A loop tyrosine, with an aspartate two residues before it and a glutamate two residues after, marked the site on this bacterial SnoaL-like domain-containing protein. All structures and changes in binding described here came from computation, not measurement.

Target sequence: MAASRERREDHSVGVDIETARQFAASWVRAWNDHDLDGVLSHFDDDADFSSPVAAQLLPHTGGVLHGKQAIRDYWTIGLQRFPDLYFEIVHVYCGLDLIVINYRNHTGGLVSEVLTFNAAGQVVTGAGTYLLQDAAGASGAHPV

Starting minibinder, 66 residues: SNEGLIPFMTPEDRRYYNRLKAHLEYLDRKLAEVPPDSEAAKKLRARREVVEARIQEIYARAAANA

Modelled complex:
Amino acid sequence: MAASRERREDHSVGVDIETARQFAASWVRAWNDHDLDGVLSHFDDDADFSSPVAAQLLPHTGGVLHGKQAIRDYWTIGLQRFPDLYFEIVHVYCGLDLIVINYRNHTGGLVSEVLTFNAAGQVVTGAGTYLLQDAAGASGAHPV
Amino acid sequence: SNEGLIPFMTPEDRRYYNRLKAHLEYLDRKLAEVPPDSEAAKKLRARREVVEARIQEIYARAAANA
Repeated sequence: MAASRERREDHSVGVDIETARQFAASWVRAWNDHDLDGVLSHFDDDADFSSPVAAQLLPHTGGVLHGKQAIRDYWTIGLQRFPDLYFEIVHVYCGLDLIVINYRNHTGGLVSEVLTFNAAGQVVTGAGTYLLQDAAGASGAHPV
Repeated sequence: SNEGLIPFMTPEDRRYYNRLKAHLEYLDRKLAEVPPDSEAAKKLRARREVVEARIQEIYARAAANA
């Protein structure tokens, strides 16, 4: 009875807010150190990542990277193109099995990184999403 | 100083400049945490040179607008 109730409460409990904040802080710190090993340390080997920036830099992928090595290769190109990369967290959103890290990128643009986790706490999907600009904000609409 | 050029920056360049200044401050904090002769310090100084070069490019654009 008590064990059954605790299991139901565990299943109904959302993501731990403090764990989500700690993950986001660690994630941004690894990016700001340009430490791709640190960023990828929490990714599943078969994780998928998508981004309109990936579609621009690597058109043959259609913007979707499959597996940890493909993601590393893409992000290596990103750090080579943007050696001034530096992120600041604005907000962290916590869902059932995902978080959204809203951050300001190196040129001041707003990005939302959507990360979904498996039961082991590893990232299984990631998506970079970019704030749509009004007509005056053309540079933010084309990330490369 | 070149900070007198800030009013002549475009809004886009001003946002980038603010981000570059924040990045520079971060790099200086990290440099204070590592031995000055370390490989980590060498890498941080190389990044710092890139960030400063980007700031100087913005100053040059701002000077052309002055």

That tyrosine was the target's Y86. The binder's second helix ran across it, presenting Y16, R19, H23, Y26 and K30, with the last reaching the target's D33. From the third helix, R47 and V50 met the target's H34 and P83, respectively. Each variant was compared with the parent sequence, meaning the best design up to that point.

## Variant 1: L24->A

The first edit was L24->A, and predicted binding was enhanced by it. Neither leucine nor alanine at this second-helix position kept steady contact with the target, so the contacts did not explain the gain. The variant became the parent sequence.

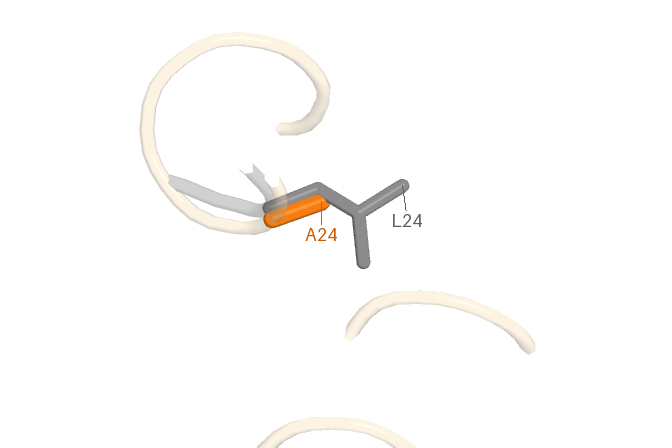
L24->A, with no target residue near enough to draw; in close-ups, old side chains are gray, new ones orange and target residues blue. In every panel, a dashed line is a polar contact in that particular model; the text follows the consensus of the predictions, so the two can differ.

## Variant 2: R47->H

For R47->H, the prediction was strongly unfavorable. The arginine had reached from the third helix to hydrogen-bond with the target's N32 backbone and with H34, against which it also rested. With histidine, the complex could not be modelled reliably. The shorter side chain probably could not span the same distance. The edit was dropped.

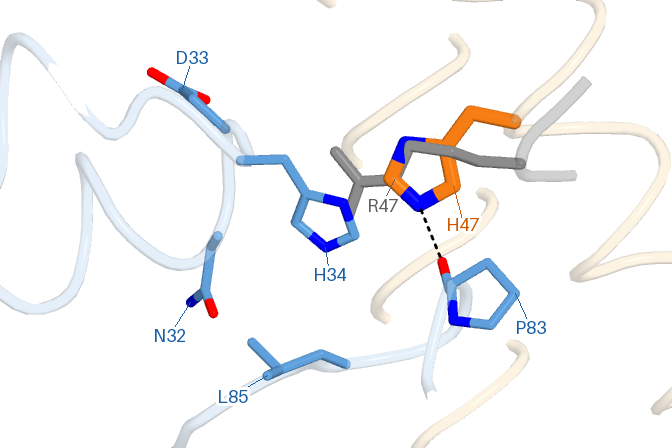
R47->H near the target's N32, D33 and H34.

## Variant 3: Y16->R, R19->V, A22->K

Taken together, Y16->R, R19->V and A22->K were predicted to bind the target more tightly than the parent sequence. R16 replaced a hydrogen bond to the target's D84 with a salt bridge, and K22 formed another with E88. V19 gave up the arginine's backbone hydrogen bonds and E88 salt bridge but still touched the target's R104 and H106.

Placing positive charges beside both acids plausibly helped, though no edit was isolated. All three were carried forward.

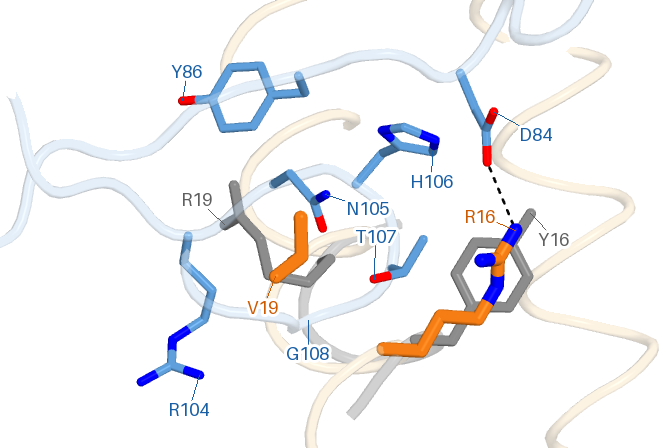
R19->V and Y16->R among the target's D84, Y86, R104 and H106.

## Variant 4: R15->V, H23->V, Y26->N

The consequence of R15->V, H23->V and Y26->N for computed complex formation was a large loss, with no dependable placement of the binder. R15 had only grazed the target. H23, however, had hydrogen-bonded to the target's D84 backbone, Y26 to D33, and both rings had lain against Y86. Removing them likely cost both polar anchoring and buried surface. The parent sequence stayed.

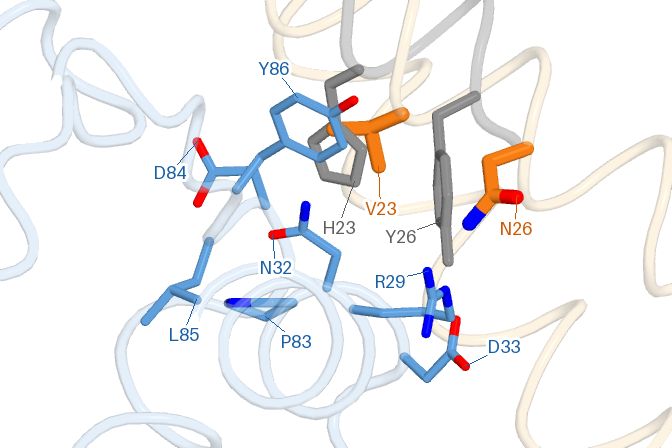
H23->V and Y26->N beside the target's N32, D33, D84 and Y86.

## Variant 5: R15->T, H23->S, V51->Y

With R15->T, H23->S and V51->Y, modelled binding deteriorated sharply and the binder's position became uncertain. Serine can hydrogen-bond, but may have been too short to replace H23 against the target's D84 and Y86. Tyrosine also added bulk where V51 had just brushed D84. None of the edits was kept.

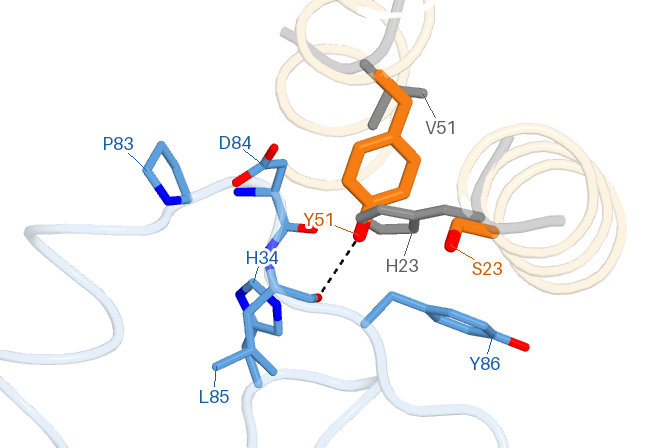
H23->S and V51->Y near the target's P83, D84 and Y86.

## Variant 6: E12->D, V19->K

The pair E12->D and V19->K greatly worsened predicted binding and gave no trustworthy complex. E12 had made no lasting contact, whereas V19 had touched the target's R104 and H106. Lysine might have been repelled by R104, but arginine had occupied position 19 at the start, so charge alone was an incomplete explanation. Both edits were discarded.

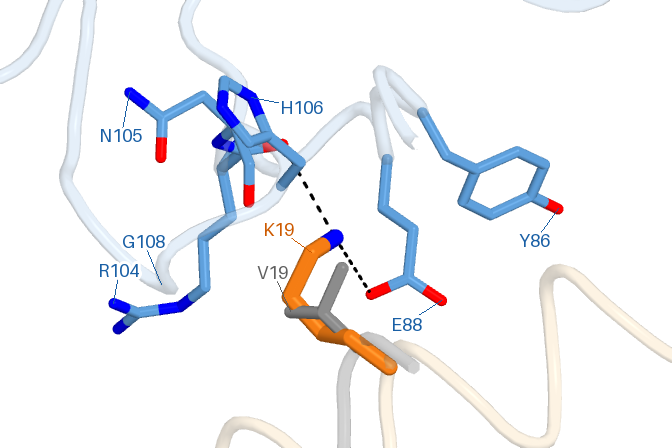
V19->K facing the target's E88, R104 and H106.

## Variant 7: R15->W, K22->L, H23->R

Next came R15->W, K22->L and H23->R, and predicted binding was severely diminished. No reliable arrangement emerged. Leucine could not keep K22's salt bridge to the target's E88, and arginine lacked the ring that H23 had set against Y86. Either change, or tryptophan's bulk, could have contributed. The parent sequence was retained.

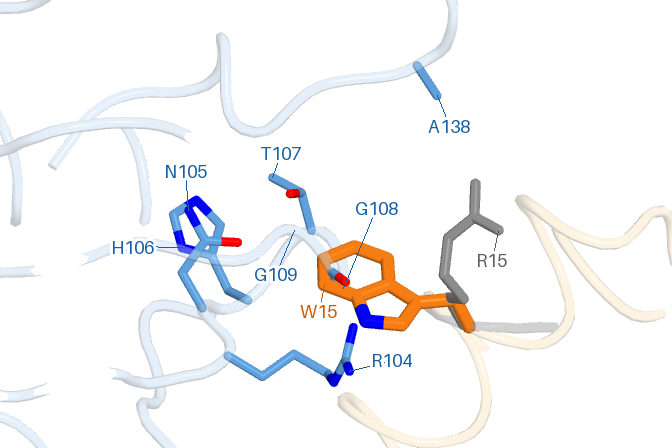
R15->W, laid onto the earlier design's pose, near the target's R104, G108 and A138.

## Variant 8: E12->Q

For E12->Q, the prediction was essentially no effect. Neither side chain held a steady target contact from this second-helix position, which suggested that the negative charge mattered little here. The edit was not carried forward.

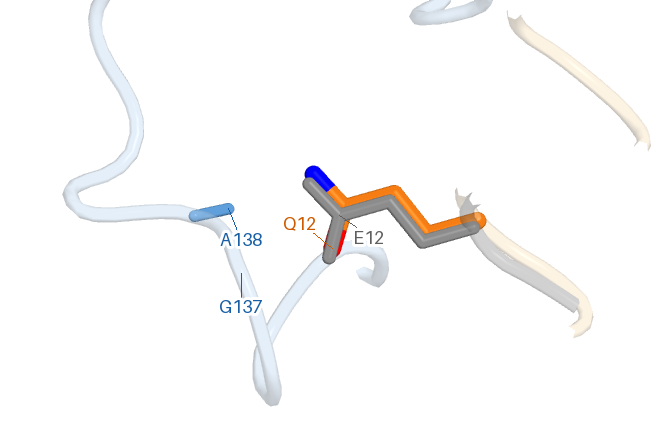
E12->Q near the target's G137 and A138.

## Variant 9: E49->A

Taken alone, E49->A was expected to bind about as tightly as the parent sequence. This third-helix position stayed clear of the target with either residue, consistent with a side chain that contributed little to the interface. E49 remained.

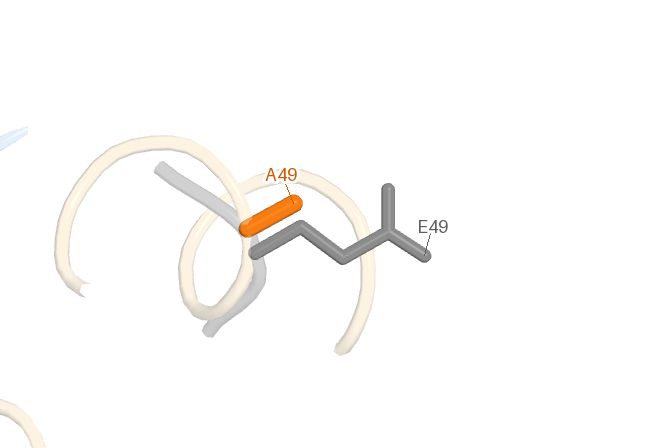
E49->A, with no target residue close enough to be drawn.

## Variant 10: K22->W, R47->H, R54->H

The combination of K22->W, R47->H and R54->H brought a large predicted loss and left the binding geometry unresolved. It removed the charges that paired K22 with the target's E88 and R54 with D84. Since R47->H had already been very damaging alone, the cost of losing those salt bridges could not be judged. The variant was set aside.

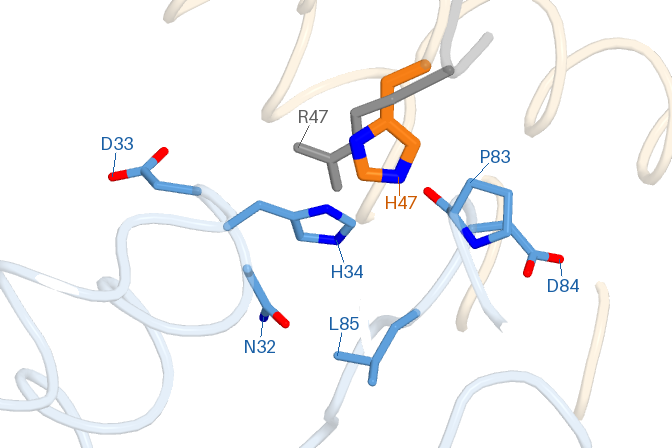
R47->H beside the target's N32, H34 and P83.

## Variant 11: E33->R, V50->I, I58->V

With the binder edits E33->R, V50->I and I58->V, modelled binding improved. Only position 50 touched the target, and the larger isoleucine may have covered P83's nonpolar ring better. Elsewhere, R15 settled against the target's G108 and R16 gained a hydrogen bond to the H106 backbone. Credit could not be divided among the edits, and all three entered the parent sequence.

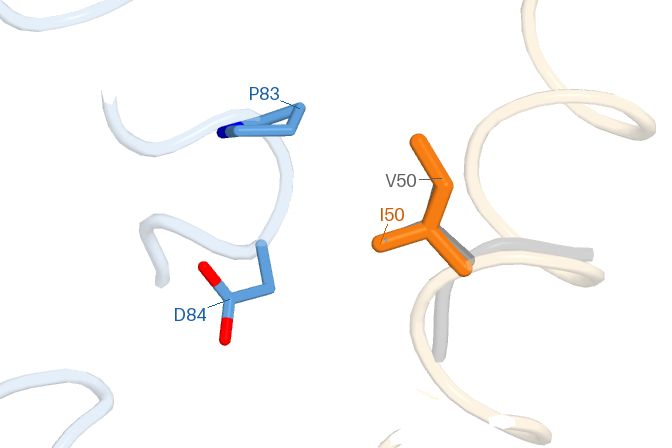
V50->I next to the target's P83 and D84.

## Variant 12: K22->N, R47->Y, R54->K

The set K22->N, R47->Y and R54->K worsened predicted binding. N22 traded the salt bridge with the target's E88 for a hydrogen bond, and K54 touched D84 without forming one. Y47 kept a hydrogen bond to H34 and reached P83, but lost the bond to the N32 backbone. R15 also left G108. Retaining contact apparently did not make up for weaker polar pairing, and the edits were dropped.

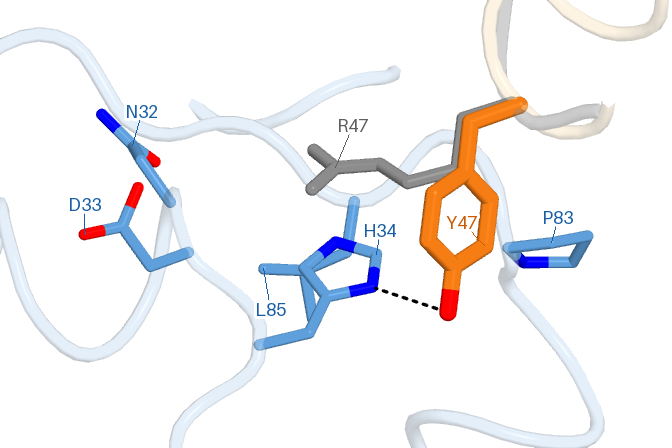
R47->Y among the target's N32, H34 and P83.

## Variant 13: R16->Y, V19->W, R47->G

When R16->Y, V19->W and R47->G were examined, computed binding fell steeply and no credible complex was obtained. Tyrosine could not form R16's salt bridge to the target's D84, while glycine removed the side chain that had held N32 and H34. Tryptophan may also have crowded the space by R104 and H106. The parent sequence stood.

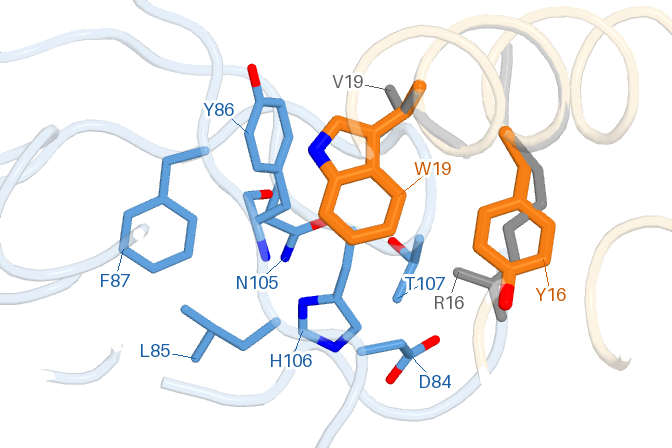
V19->W and R16->Y, laid onto the earlier design's pose, by the target's D84, Y86 and H106.

## Variant 14: E12->Q, V19->M

For E12->Q with V19->M, the prediction was favorable. Q12 came to rest on the target's A138. M19 kept valine's contacts with the target's R104 and H106 and extended to Y86, F87, E88 and N105, suggesting that a long, flexible, uncharged side chain filled this space well. Methionine was the likelier contributor, since E12->Q alone had been neutral, although in an earlier parent sequence. Both edits were kept.

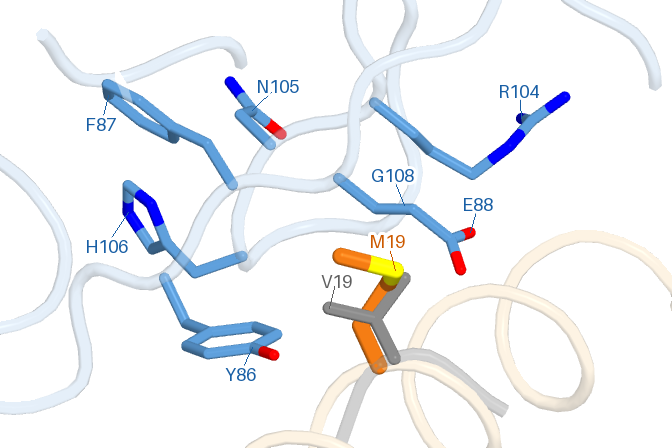
V19->M among the target's Y86, F87, E88, R104, N105 and H106.

## Variant 15: I50->E

On its own, I50->E was expected to bind far less tightly than the parent sequence. Isoleucine had sat against the target's P83, which glutamate scarcely reached. A carboxylate is a poor partner for a proline ring, and the neighboring D84 may have repelled it. I50 stayed.

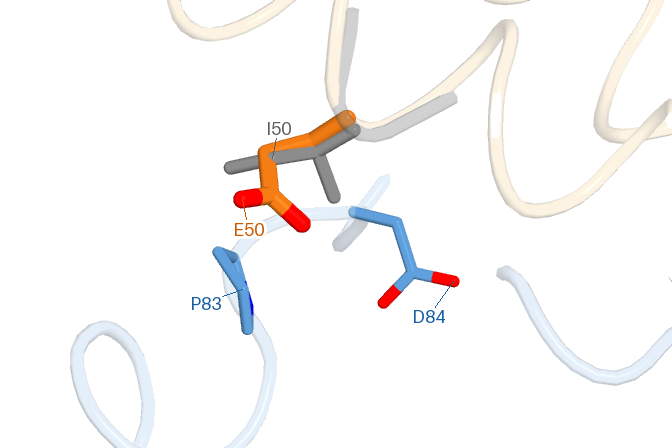
I50->E beside the target's P83 and D84.

## Variant 16: R15->Y, H23->T, R54->K

Combining R15->Y, H23->T and R54->K meant a large loss in computed binding, with no settled position for the binder. Tyrosine removed a like-charge approach to the target's R104, but any benefit was hidden. H23 and R54 had both engaged the target's D84, so changing them together may have loosened the hold on that loop. Nothing was carried forward.

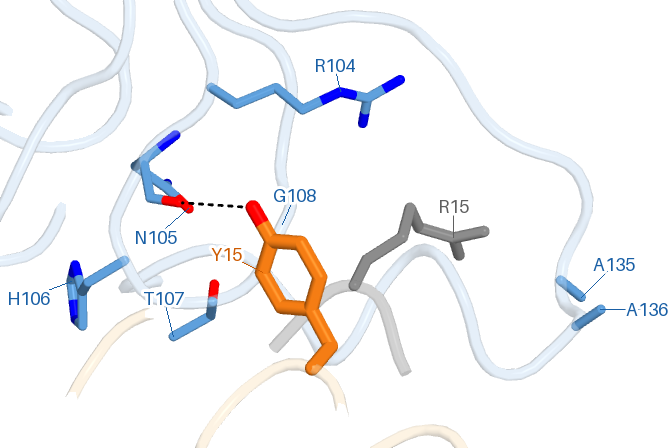
R15->Y near the target's R104, T107 and G108.

## Variant 17: R15->H, Y26->S, I50->D

With R15->H, Y26->S and I50->D, predicted binding deteriorated badly, and the model of the complex was unreliable. R15 had rested on the target's G108. Serine removed the ring that Y26 had laid against the target's N32 and Y86, and aspartate put an acid by P83, where glutamate had already been costly. The parent sequence was unchanged.

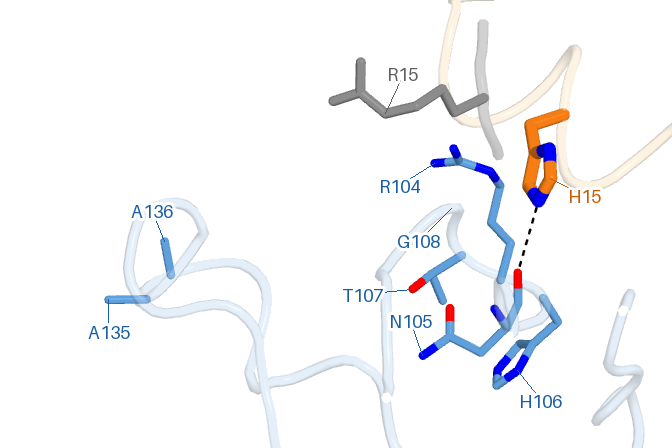
R15->H near the target's R104, H106 and G108.

## Variant 18: Q12->K, R16->A, R47->K

The edits Q12->K, R16->A and R47->K greatly worsened modelled binding. K12 lost contact with the target's A138. A16 still touched T107 but lost the D84 salt bridge and the H106 backbone bond. K47 held H34 but not the N32 backbone, suggesting that positive charge alone did not replace arginine's branched hydrogen-bonding group. Contacts from R15 and R54 also thinned. The variant was not kept.

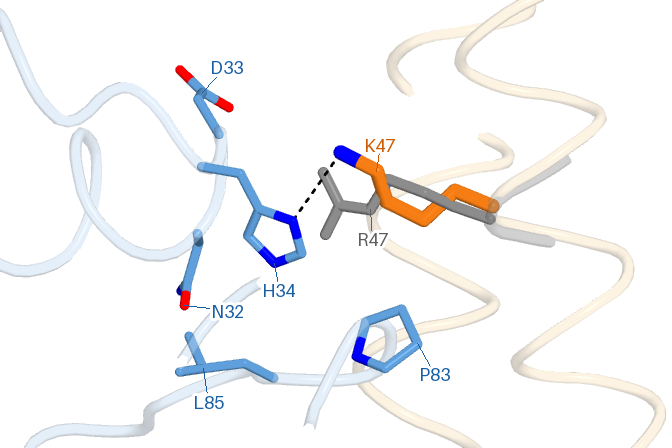
R47->K beside the target's N32, D33 and H34.

## Variant 19: R16->T, H23->V, R54->H

Under R16->T, H23->V and R54->H, predicted binding was greatly diminished. Both salt bridges to the target's D84 disappeared, as did H23's bond to its backbone, and M19 withdrew from F87 and E88. New hydrogen bonds from T16 to the target's T107 backbone and H54 to D84, plus a contact from V51, apparently did not compensate. The parent sequence was retained.

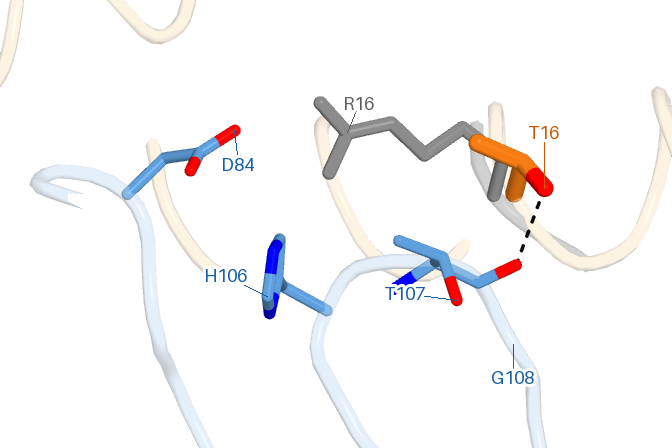
R16->T near the target's D84, H106 and T107.

## What the predictions favored

The best design was variant 14. It carried E12->Q, Y16->R, R19->M, A22->K, L24->A, E33->R, V50->I and I58->V, and was predicted to bind far better than the start, with a confidently modelled interface.

Final sequence: SNEGLIPFMTPQDRRRYNMLKKHAEYLDRKLARVPPDSEAAKKLRARREIVEARIQEVYARAAANA

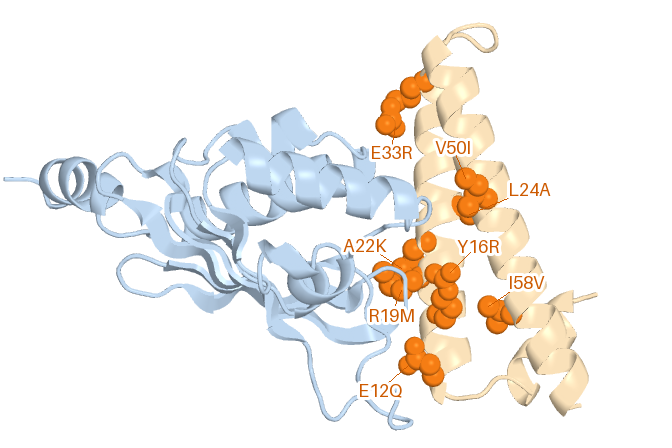
The whole final complex, with the target pale blue, the binder pale orange and side chains that differ from the start as orange spheres.

The predictions favored positive side chains facing the target's acids: R16 and R54 at D84, and K22 at E88. K30 paired with D33 but was never varied. They also favored rings against the target's Y86, with H23 bonding to the D84 backbone and Y26 to D33. Support for these positions came from contacts and combined edits, so their individual weights remained uncertain.

Single edits gave firmer evidence for arginine at binder position 47, bridging the target's N32 backbone and H34, and for a nonpolar residue at 50 against P83. At 19, the predictions favored flexible methionine between the target's Y86 and R104. Positions 12 and 49 tolerated the single edits tried.

The changes to avoid were replacing R47, putting an acid at 50, removing the rings at 23 or 26, and stripping away the positive charges around the target's D84 and E88.